The starting design is a 118-residue nanobody that lies against the flagellar assembly factor FliW from a Thermoleophilia bacterium. The structures, and the verdicts on binding drawn from them, are computed rather than measured.

FliW: MTTIQVESTRFGPFDVESEIVLHFPQGMIGFPRQSDYVLIKQRDDSVFLWLHSTTDASLAFPVVLPWAFYWDYEVKLSDDDLGSIEVLNASQISILCVVNVGSDVRQGTINLFSPIVINNDNRTAKQVINTADGYSTRDRLFKAAGDPTPVAMHEGESRNVAILTQAA

Starting nanobody: QVQLVESGGGLVQPGGSLRLSCAASGFTFGDYNMNWYRQVPGQGLEWVTSILVTGSTQYADSVKGRFTVSRDNPKSTVSLQMNSLKPEDTGVYYCMARSVLQYGLKHWGQGTQVTVSS

Structure prediction before any mutation:
């Protein structure tokens, strides 16, 4: 197993196994030259993750598992998008959505229009357009009052990194 | 092996109550949204309720205010309290677990019969 060190202005340097690196052949929207990322999970019970660049210490996107918030989220993906990351069947796929959260997480938004599709078998990923109706780039993260508020952790020092694995 | 086992079904008069339970094993319960569906005679499979990994709940309009879903993650169980039962609630009730991590991964129980008869 090969370990790589990732520099981070948010978390300080940390080590990850190279097997968990996600490759974005076309990068994230707006960041086409940043192609390699890792997912960071601060707590085992958190639905919030960071998609952190392995090569730009300041670049990370907060992301969530969309079905944790939108139970009926519907994803329709083009054959071209699936082909570009070599998806052969739906069982290979995990989905993440970028969120925009400020100091008041209750006012956060979720991008259900441009989800991140991960091929778990080859660890390639792409931010794509969801062609299902009714979604935007800034839907409310919390649909109703009284929904549980996820804990967001902000780290000023080096911390243990919880990495999402696809072992099943 | 993955298992979902429903229990608590039976025969009840209109206006009565039942509590269904679903015991899960063979997977990490906290990574799954839990769902109840029912097969009503002469109709297709109908979604009844969901309880998310976050504890948030959703209900079909036909059962709102009468049914309450809950989950006990330490015991890996989900329950459905059904009050003010009507004959149209008659059917086979299925527990279903849907992964929030892996697209399309779901597990179904074998179902439990609920009969509401005057």
């Amino acid at each position: 197993m090969t370990t790589i060190q990732v520099e981070s202005t948010r978390f300080g340097p940390f080590d990850v196994e190279s097997e968990i690196v996600l490759h974005f052949p076309q990068g994230m929207i707006g960041f086409p030259r940043q192609s390699d990322y890792v997912l960071i999970k601060q707590r085992d019970d958190s639905v919030f993750l960071w998609l952190h660049s392995t090569t730009d210490a300041s670049l990370a996107f907060p992301v969530v598992l969309p079905w944790a918030f939108y139970w009926d989220y519907e994803v329709k993906l083009s054959d071209d998008d699936l082909g570009s990351i070599e998806v052969l069947n739906a069982s290979q796929i995990s989905i993440l959505c970028v969120v925009n959260v400020g100091s008041d997480v209750r006012q956060g938004t979720i991008n259900l229009f441009s989800p991140i599709v991960i091929n778990n078998d080859n660890r390639t990923a792409k931010q794509v357009i969801n062609t299902a109706d009714g979604y935007s780039t800034r839907d409310r993260l919390f649909k109703a009052a009284g929904d549980p508020t996820p804990v967001a952790m902000h780290e000023g020092e080096s911390r243990n990194v919880a990495i999402l694995t696809q072992a099943a | 092996q993955v298992q979902l086992v429903e229990s608590g079904g039976g025969l009840v008069q209109p206006g009565g109550s039942l509590r269904l339970s679903c015991a899960a094993s063979g997977f990490t319960f906290g990574d799954y949204n839990m769902n109840w569906y029912r097969q009503v005679p002469g109709q297709g499979l109908e979604w009844v309720t969901s309880i998310l990994v976050t504890g948030s709940t959703q209900y079909a309009d036909s059962v709102k205010g009468r049914f309450t879903v809950s989950r006990d993650n330490p015991k890996s169980t989900v329950s459905l309290q059904m009050n003010s039962l009507k004959p149209e609630d008659t059917g086979v009730y299925y527990c279903m677990a849907r992964s929030v991590l892996q697209y399309g991964l779901k597990h179904w129980g074998q179902g439990t019969q609920v009969t509401v008869s005057s």

Numbering runs sequentially along each chain, not by an antibody scheme. The nanobody's CDR1 reaches the backbone of FliW's Trp67, while CDR2 meets the target's Ala68, Phe69, Trp71 and Asp147. CDR3 covers FliW's Leu65 and Trp67 and forms hydrogen bonds along the stretch from Ser91 to Ser94. This design is our first reference.

## G30R in CDR1

The binder's Gly30 has no steady contact with FliW. What happens when G30R puts a long, charged side chain there?

Predicted affinity is about the same, so glycine stays. Arg30 only grazes the target's Asp44, probably too lightly for the opposite charges to matter.

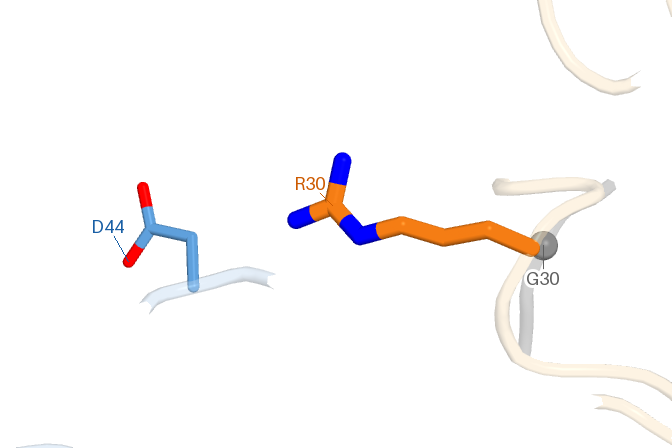
G30R near FliW's Asp44, with the old side chain gray, the new one orange and target residues blue. In every panel, a dashed line is a polar contact in that particular model; only those that persist from model to model count as bonds in the text.

## S56V in CDR2

The binder's Ser56 hydrogen-bonds to Asp147 in a target loop. How does the nonpolar mutation S56V fare?

It scores below the reference and is dropped. Valine rests against FliW's Asp147 and Pro148, but its branched hydrocarbon likely suits a carboxylate less well than a small hydroxyl does.

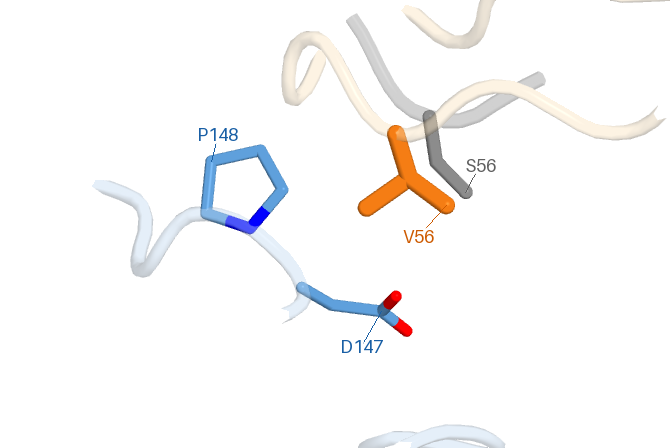
S56V beside FliW's Asp147 and Pro148.

## T54I in CDR2

The binder's Thr54 leans on Ala68 in a target helix. What comes of T54I, which keeps the branching and replaces the hydroxyl with hydrocarbon?

Predicted affinity is higher, and this design becomes the reference. Ile54 touches FliW's Val47, Ala68, Phe69, Phe142 and Pro150, and the binder's Ser56 now also nestles against the target's Asp147. Isoleucine appears to fill a hydrophobic patch whose edge was all that threonine reached.

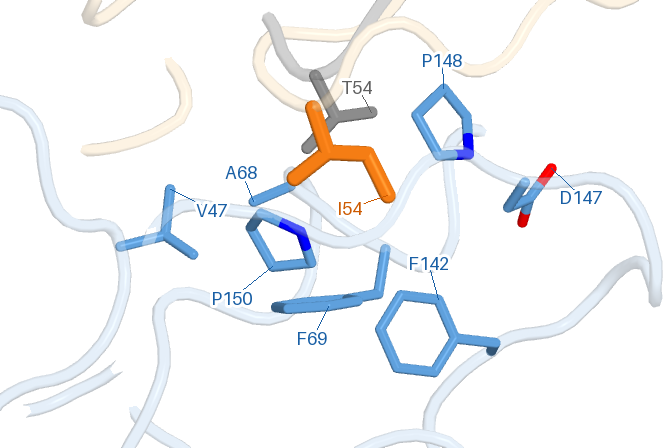
T54I among FliW's Val47, Ala68, Phe69, Phe142 and Pro150.

## N33S in CDR1

The binder's Asn33 hydrogen-bonds to the backbone of FliW's Trp67. What does N33S, shorter but still polar, do?

The design scores far below the reference, so asparagine stays. The nanobody can no longer be placed reliably on FliW, leaving its contacts uncertain. Serine may be too short to make a bond that anchors the complex.

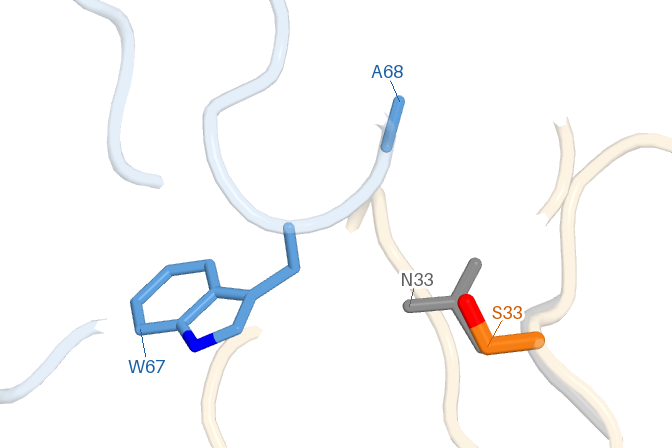
N33S with FliW's Trp67 and Ala68.

## S56R in CDR2

The binder's Ser56 both touches and hydrogen-bonds to the target's Asp147. How does S56R perform opposite that negative charge?

Predicted affinity is lower, and serine remains. Arg56 forms a salt bridge with Asp147 and hydrogen bonds to the backbone of FliW's Phe69 and Leu141. Confining such a long side chain and stripping away its water may cost more than these bonds return.

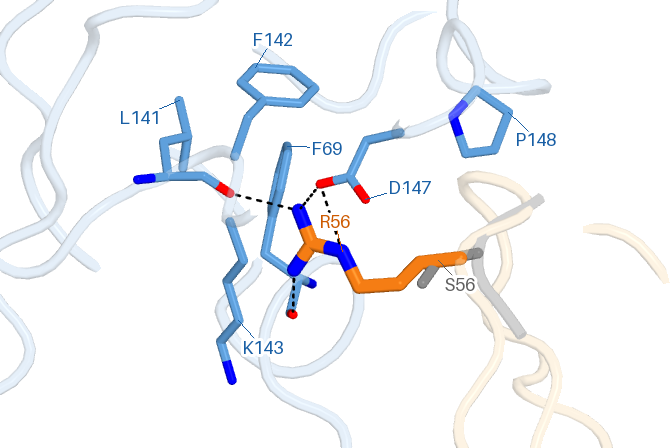
S56R with FliW's Phe69, Leu141 and Asp147.

## Y103W in CDR3

The binder's Tyr103 lies against FliW's Trp67, Ala90 and Ile93, and pairs backbone to backbone with Ile93. Does the larger ring of Y103W change anything?

The design scores about level with the reference, which keeps tyrosine. Trp103 loses the contact with the target's Trp67 but retains the rest, including the backbone bond, suggesting that either aromatic ring can serve.

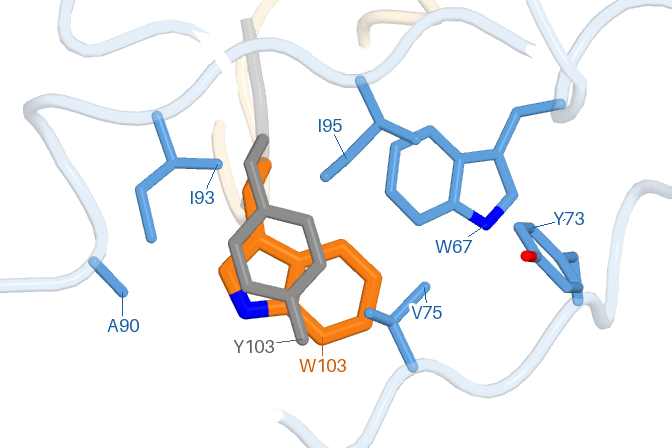
Y103W with FliW's Trp67, Ala90 and Ile93.

## S56K in CDR2

S56K offers the target's Asp147 a flexible amine in place of its serine partner. Which way does predicted affinity move?

It is lower, and the mutation is set aside. Lys56 makes a salt bridge to FliW's Asp147 and also touches Pro148. As with arginine, charge pairing seems not to compensate for replacing a compact residue.

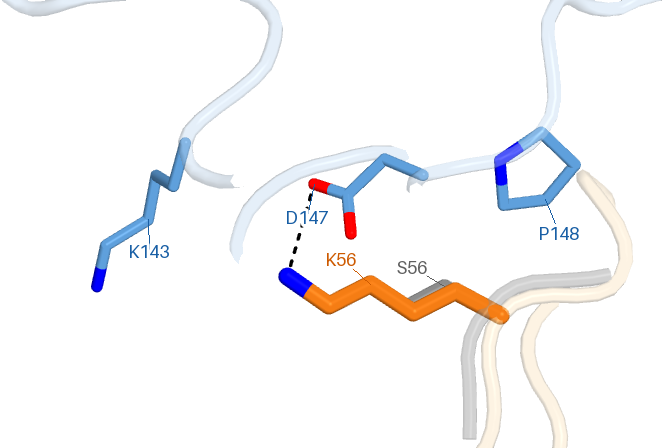
S56K near FliW's Lys143, Asp147 and Pro148.

## Q102I in CDR3

The binder's Gln102 hydrogen-bonds to the backbone of the target's Ser91. What follows when Q102I makes this side chain nonpolar?

This design scores above the reference and replaces it. Ile102 merely brushes FliW's Ser91, Ile93, Ser94, Asn120 and Ala167, so the contacts do not explain the gain. Perhaps branching close to the backbone steadies the loop.

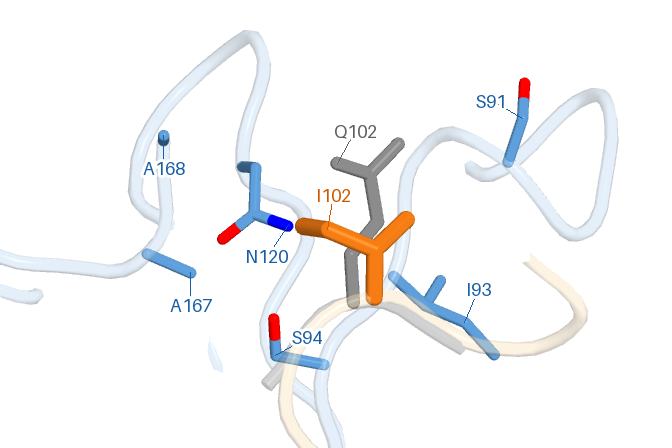
Q102I among FliW's Ser91, Ile93, Ser94, Asn120 and Ala167.

## L101S in CDR3

The binder's Leu101 presses on FliW's Leu65 while its backbone hydrogen-bonds to the target's Ser94. Where does the small, polar side chain of L101S leave the design?

It scores below the reference, and leucine is retained. Ser101 keeps both contacts, but probably buries less of the target's nonpolar Leu65.

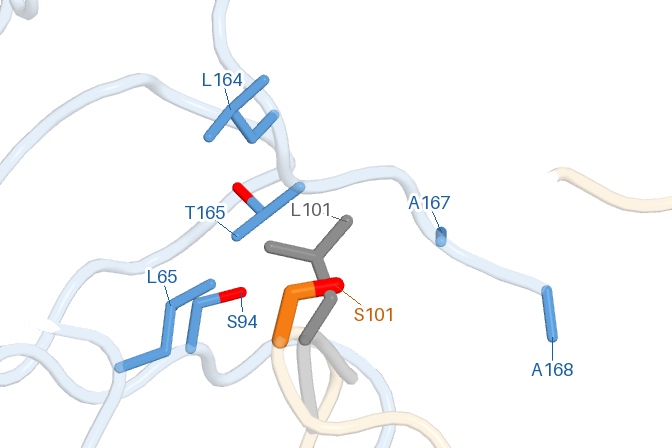
L101S beside FliW's Leu65 and Ser94.

## I102L in CDR3

The binder's Ile102 sits lightly on the target around Ser91, Ile93 and Ser94. Does it matter that I102L moves the branch one carbon outward?

It does: predicted affinity is lower, so isoleucine stays. Leu102 settles against FliW's Ala168 instead. Since both isomers are hydrophobic, shape is the likelier source of isoleucine's advantage.

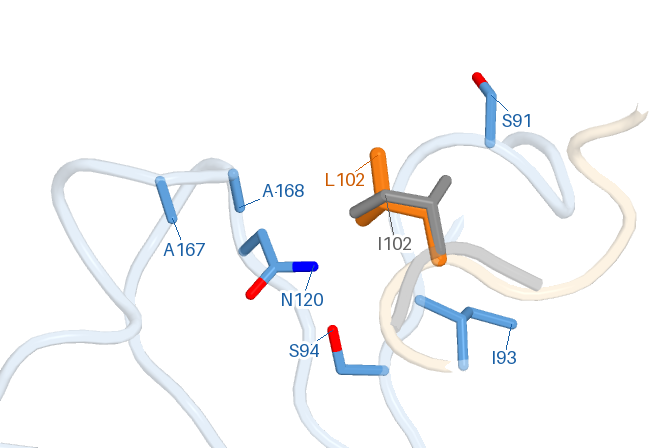
I102L with FliW's Ser91, Ile93, Ser94 and Ala168.

## S56V alongside Ile54 and Ile102

The reference now carries T54I and Q102I, with its Ser56 still bonded to FliW's Asp147. How does S56V behave in this setting?

Again it scores below the reference and is discarded. Valine meets the target's Asp147 and Pro148 without a hydrogen bond, and the binder's Val100 loses a contact with FliW's Leu65. A poor local fit may shift the nanobody.

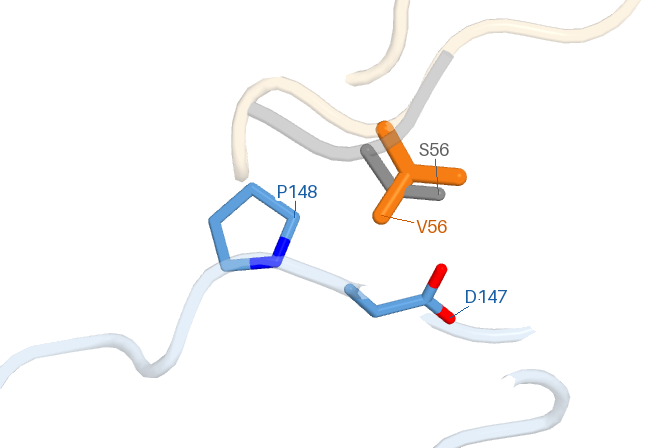
S56V next to FliW's Asp147 and Pro148.

## S50N in CDR2

The binder's Ser50 just skims the target's Trp71. What is the effect of S50N, which supplies a somewhat larger amide?

Predicted affinity is higher, and the mutation joins the reference. Asn50 still only skims that ring, and the binder's framework residue Trp47 loses its contact with it. These contacts leave the improvement unexplained.

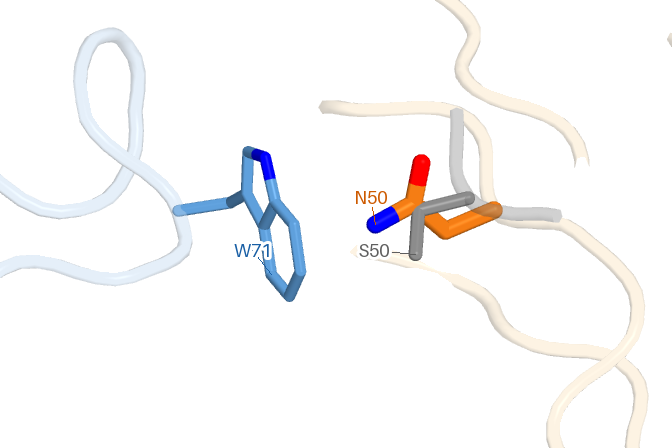
S50N beside FliW's Trp71.

## V100F in CDR3

The binder's Val100 fits against FliW's Leu65 and Trp67. How does this hydrophobic surface receive the aromatic ring of V100F?

Predicted affinity is far lower, so valine is kept. Phe100 touches both residues and adds the target's Ala68, but its bulk may force neighbouring parts of the interface out of position.

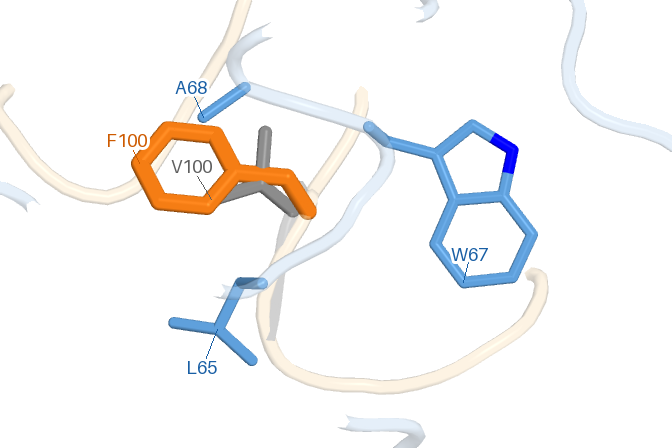
V100F with FliW's Leu65, Trp67 and Ala68.

## I54L in CDR2

In the current reference, Ile54 contacts FliW's Val47, Ala68, Phe69 and Pro150. What does switching isomers with I54L do here?

Predicted affinity is essentially unchanged, and isoleucine stays. Leu54 keeps all but Pro150, while the binder's Ser56 loses both its bond and its packing with the target's Asp147. The patch seems to accept either shape, and that hydrogen bond alone may not explain why serine is preferred.

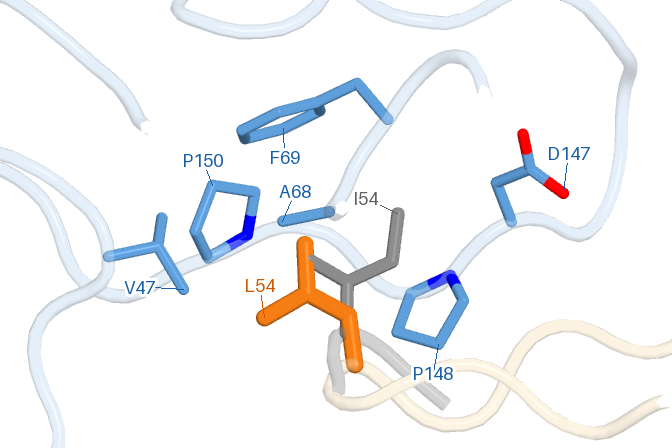
I54L among FliW's Val47, Ala68, Phe69, Asp147 and Pro150.

## N50M in CDR2

The binder's Asn50 makes glancing contact with FliW's Trp71. What happens with the longer, nonpolar side chain of N50M?

The design scores below the reference and is not carried forward. Met50 does rest on the ring, and the binder's Ile54 regains the target's Phe142, so the contacts give no clear cause. The position may prefer a polar group of modest size.

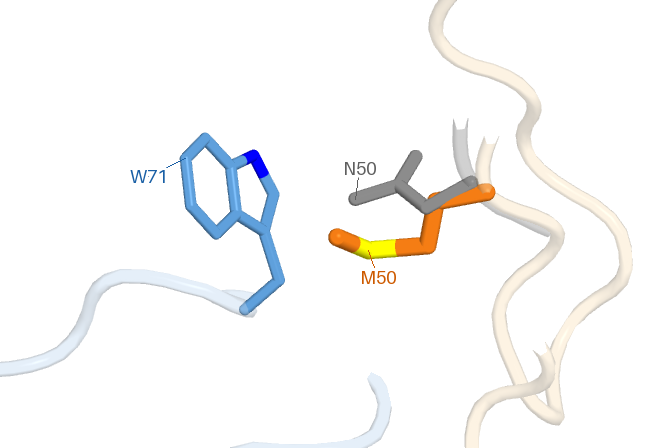
N50M next to FliW's Trp71.

## S56V alongside Asn50

With Asn50 in the same CDR, the binder's Ser56 still touches and bonds to FliW's Asp147. How does S56V compare now?

Predicted affinity is lower once more, and serine stays. Valine lies on the target's Asp147 and Pro148, while the binder's Ile54 loses FliW's Pro150. The same outcome across backgrounds points to a local preference for a small, polar residue.

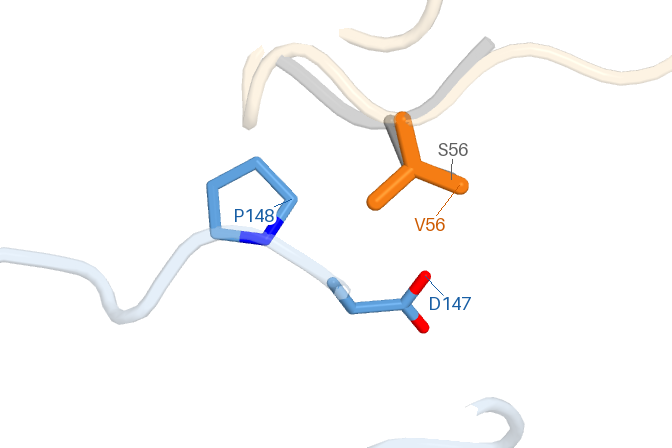
S56V with FliW's Asp147 and Pro148.

## What FliW asks of a binder

The best design combines T54I, Q102I and S50N. Its interface is confidently modelled, and its predicted affinity is far higher than that of the start.

Final nanobody: QVQLVESGGGLVQPGGSLRLSCAASGFTFGDYNMNWYRQVPGQGLEWVTNILVIGSTQYADSVKGRFTVSRDNPKSTVSLQMNSLKPEDTGVYYCMARSVLIYGLKHWGQGTQVTVSS

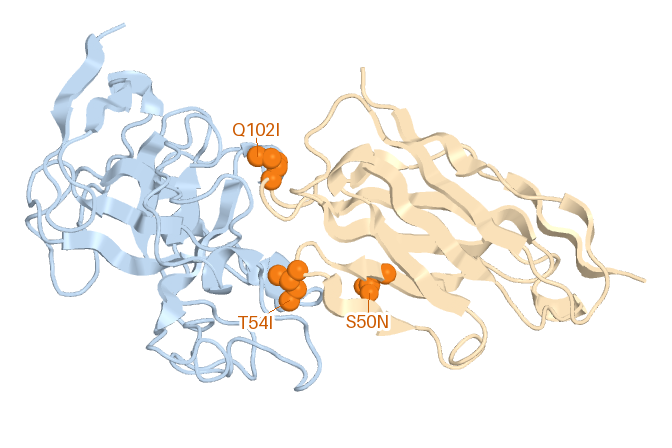
The final complex, with FliW pale blue, the nanobody pale orange and the side chains changed by S50N, T54I and Q102I as orange spheres.

The predictions favor hydrophobic coverage of FliW from Leu65 to Trp71. On the binder, that means isoleucine or leucine at 54, supported by Leu52 and Val53, with compact valine at 100 and leucine at 101. Tyrosine or tryptophan serves at 103, where the backbone pairs with the target's Ile93, and isoleucine is preferred at 102.

Among the binder's polar positions, they favor asparagine at 33 to reach the backbone of FliW's Trp67, asparagine at 50 beside the target's Trp71, and small serine at 56 facing its Asp147. They weigh most heavily against serine at 33 and a bulky ring at 100. They also disfavor methionine at 50, serine at 101, leucine at 102, and valine or long, positive side chains at 56, even where these add contacts or a salt bridge.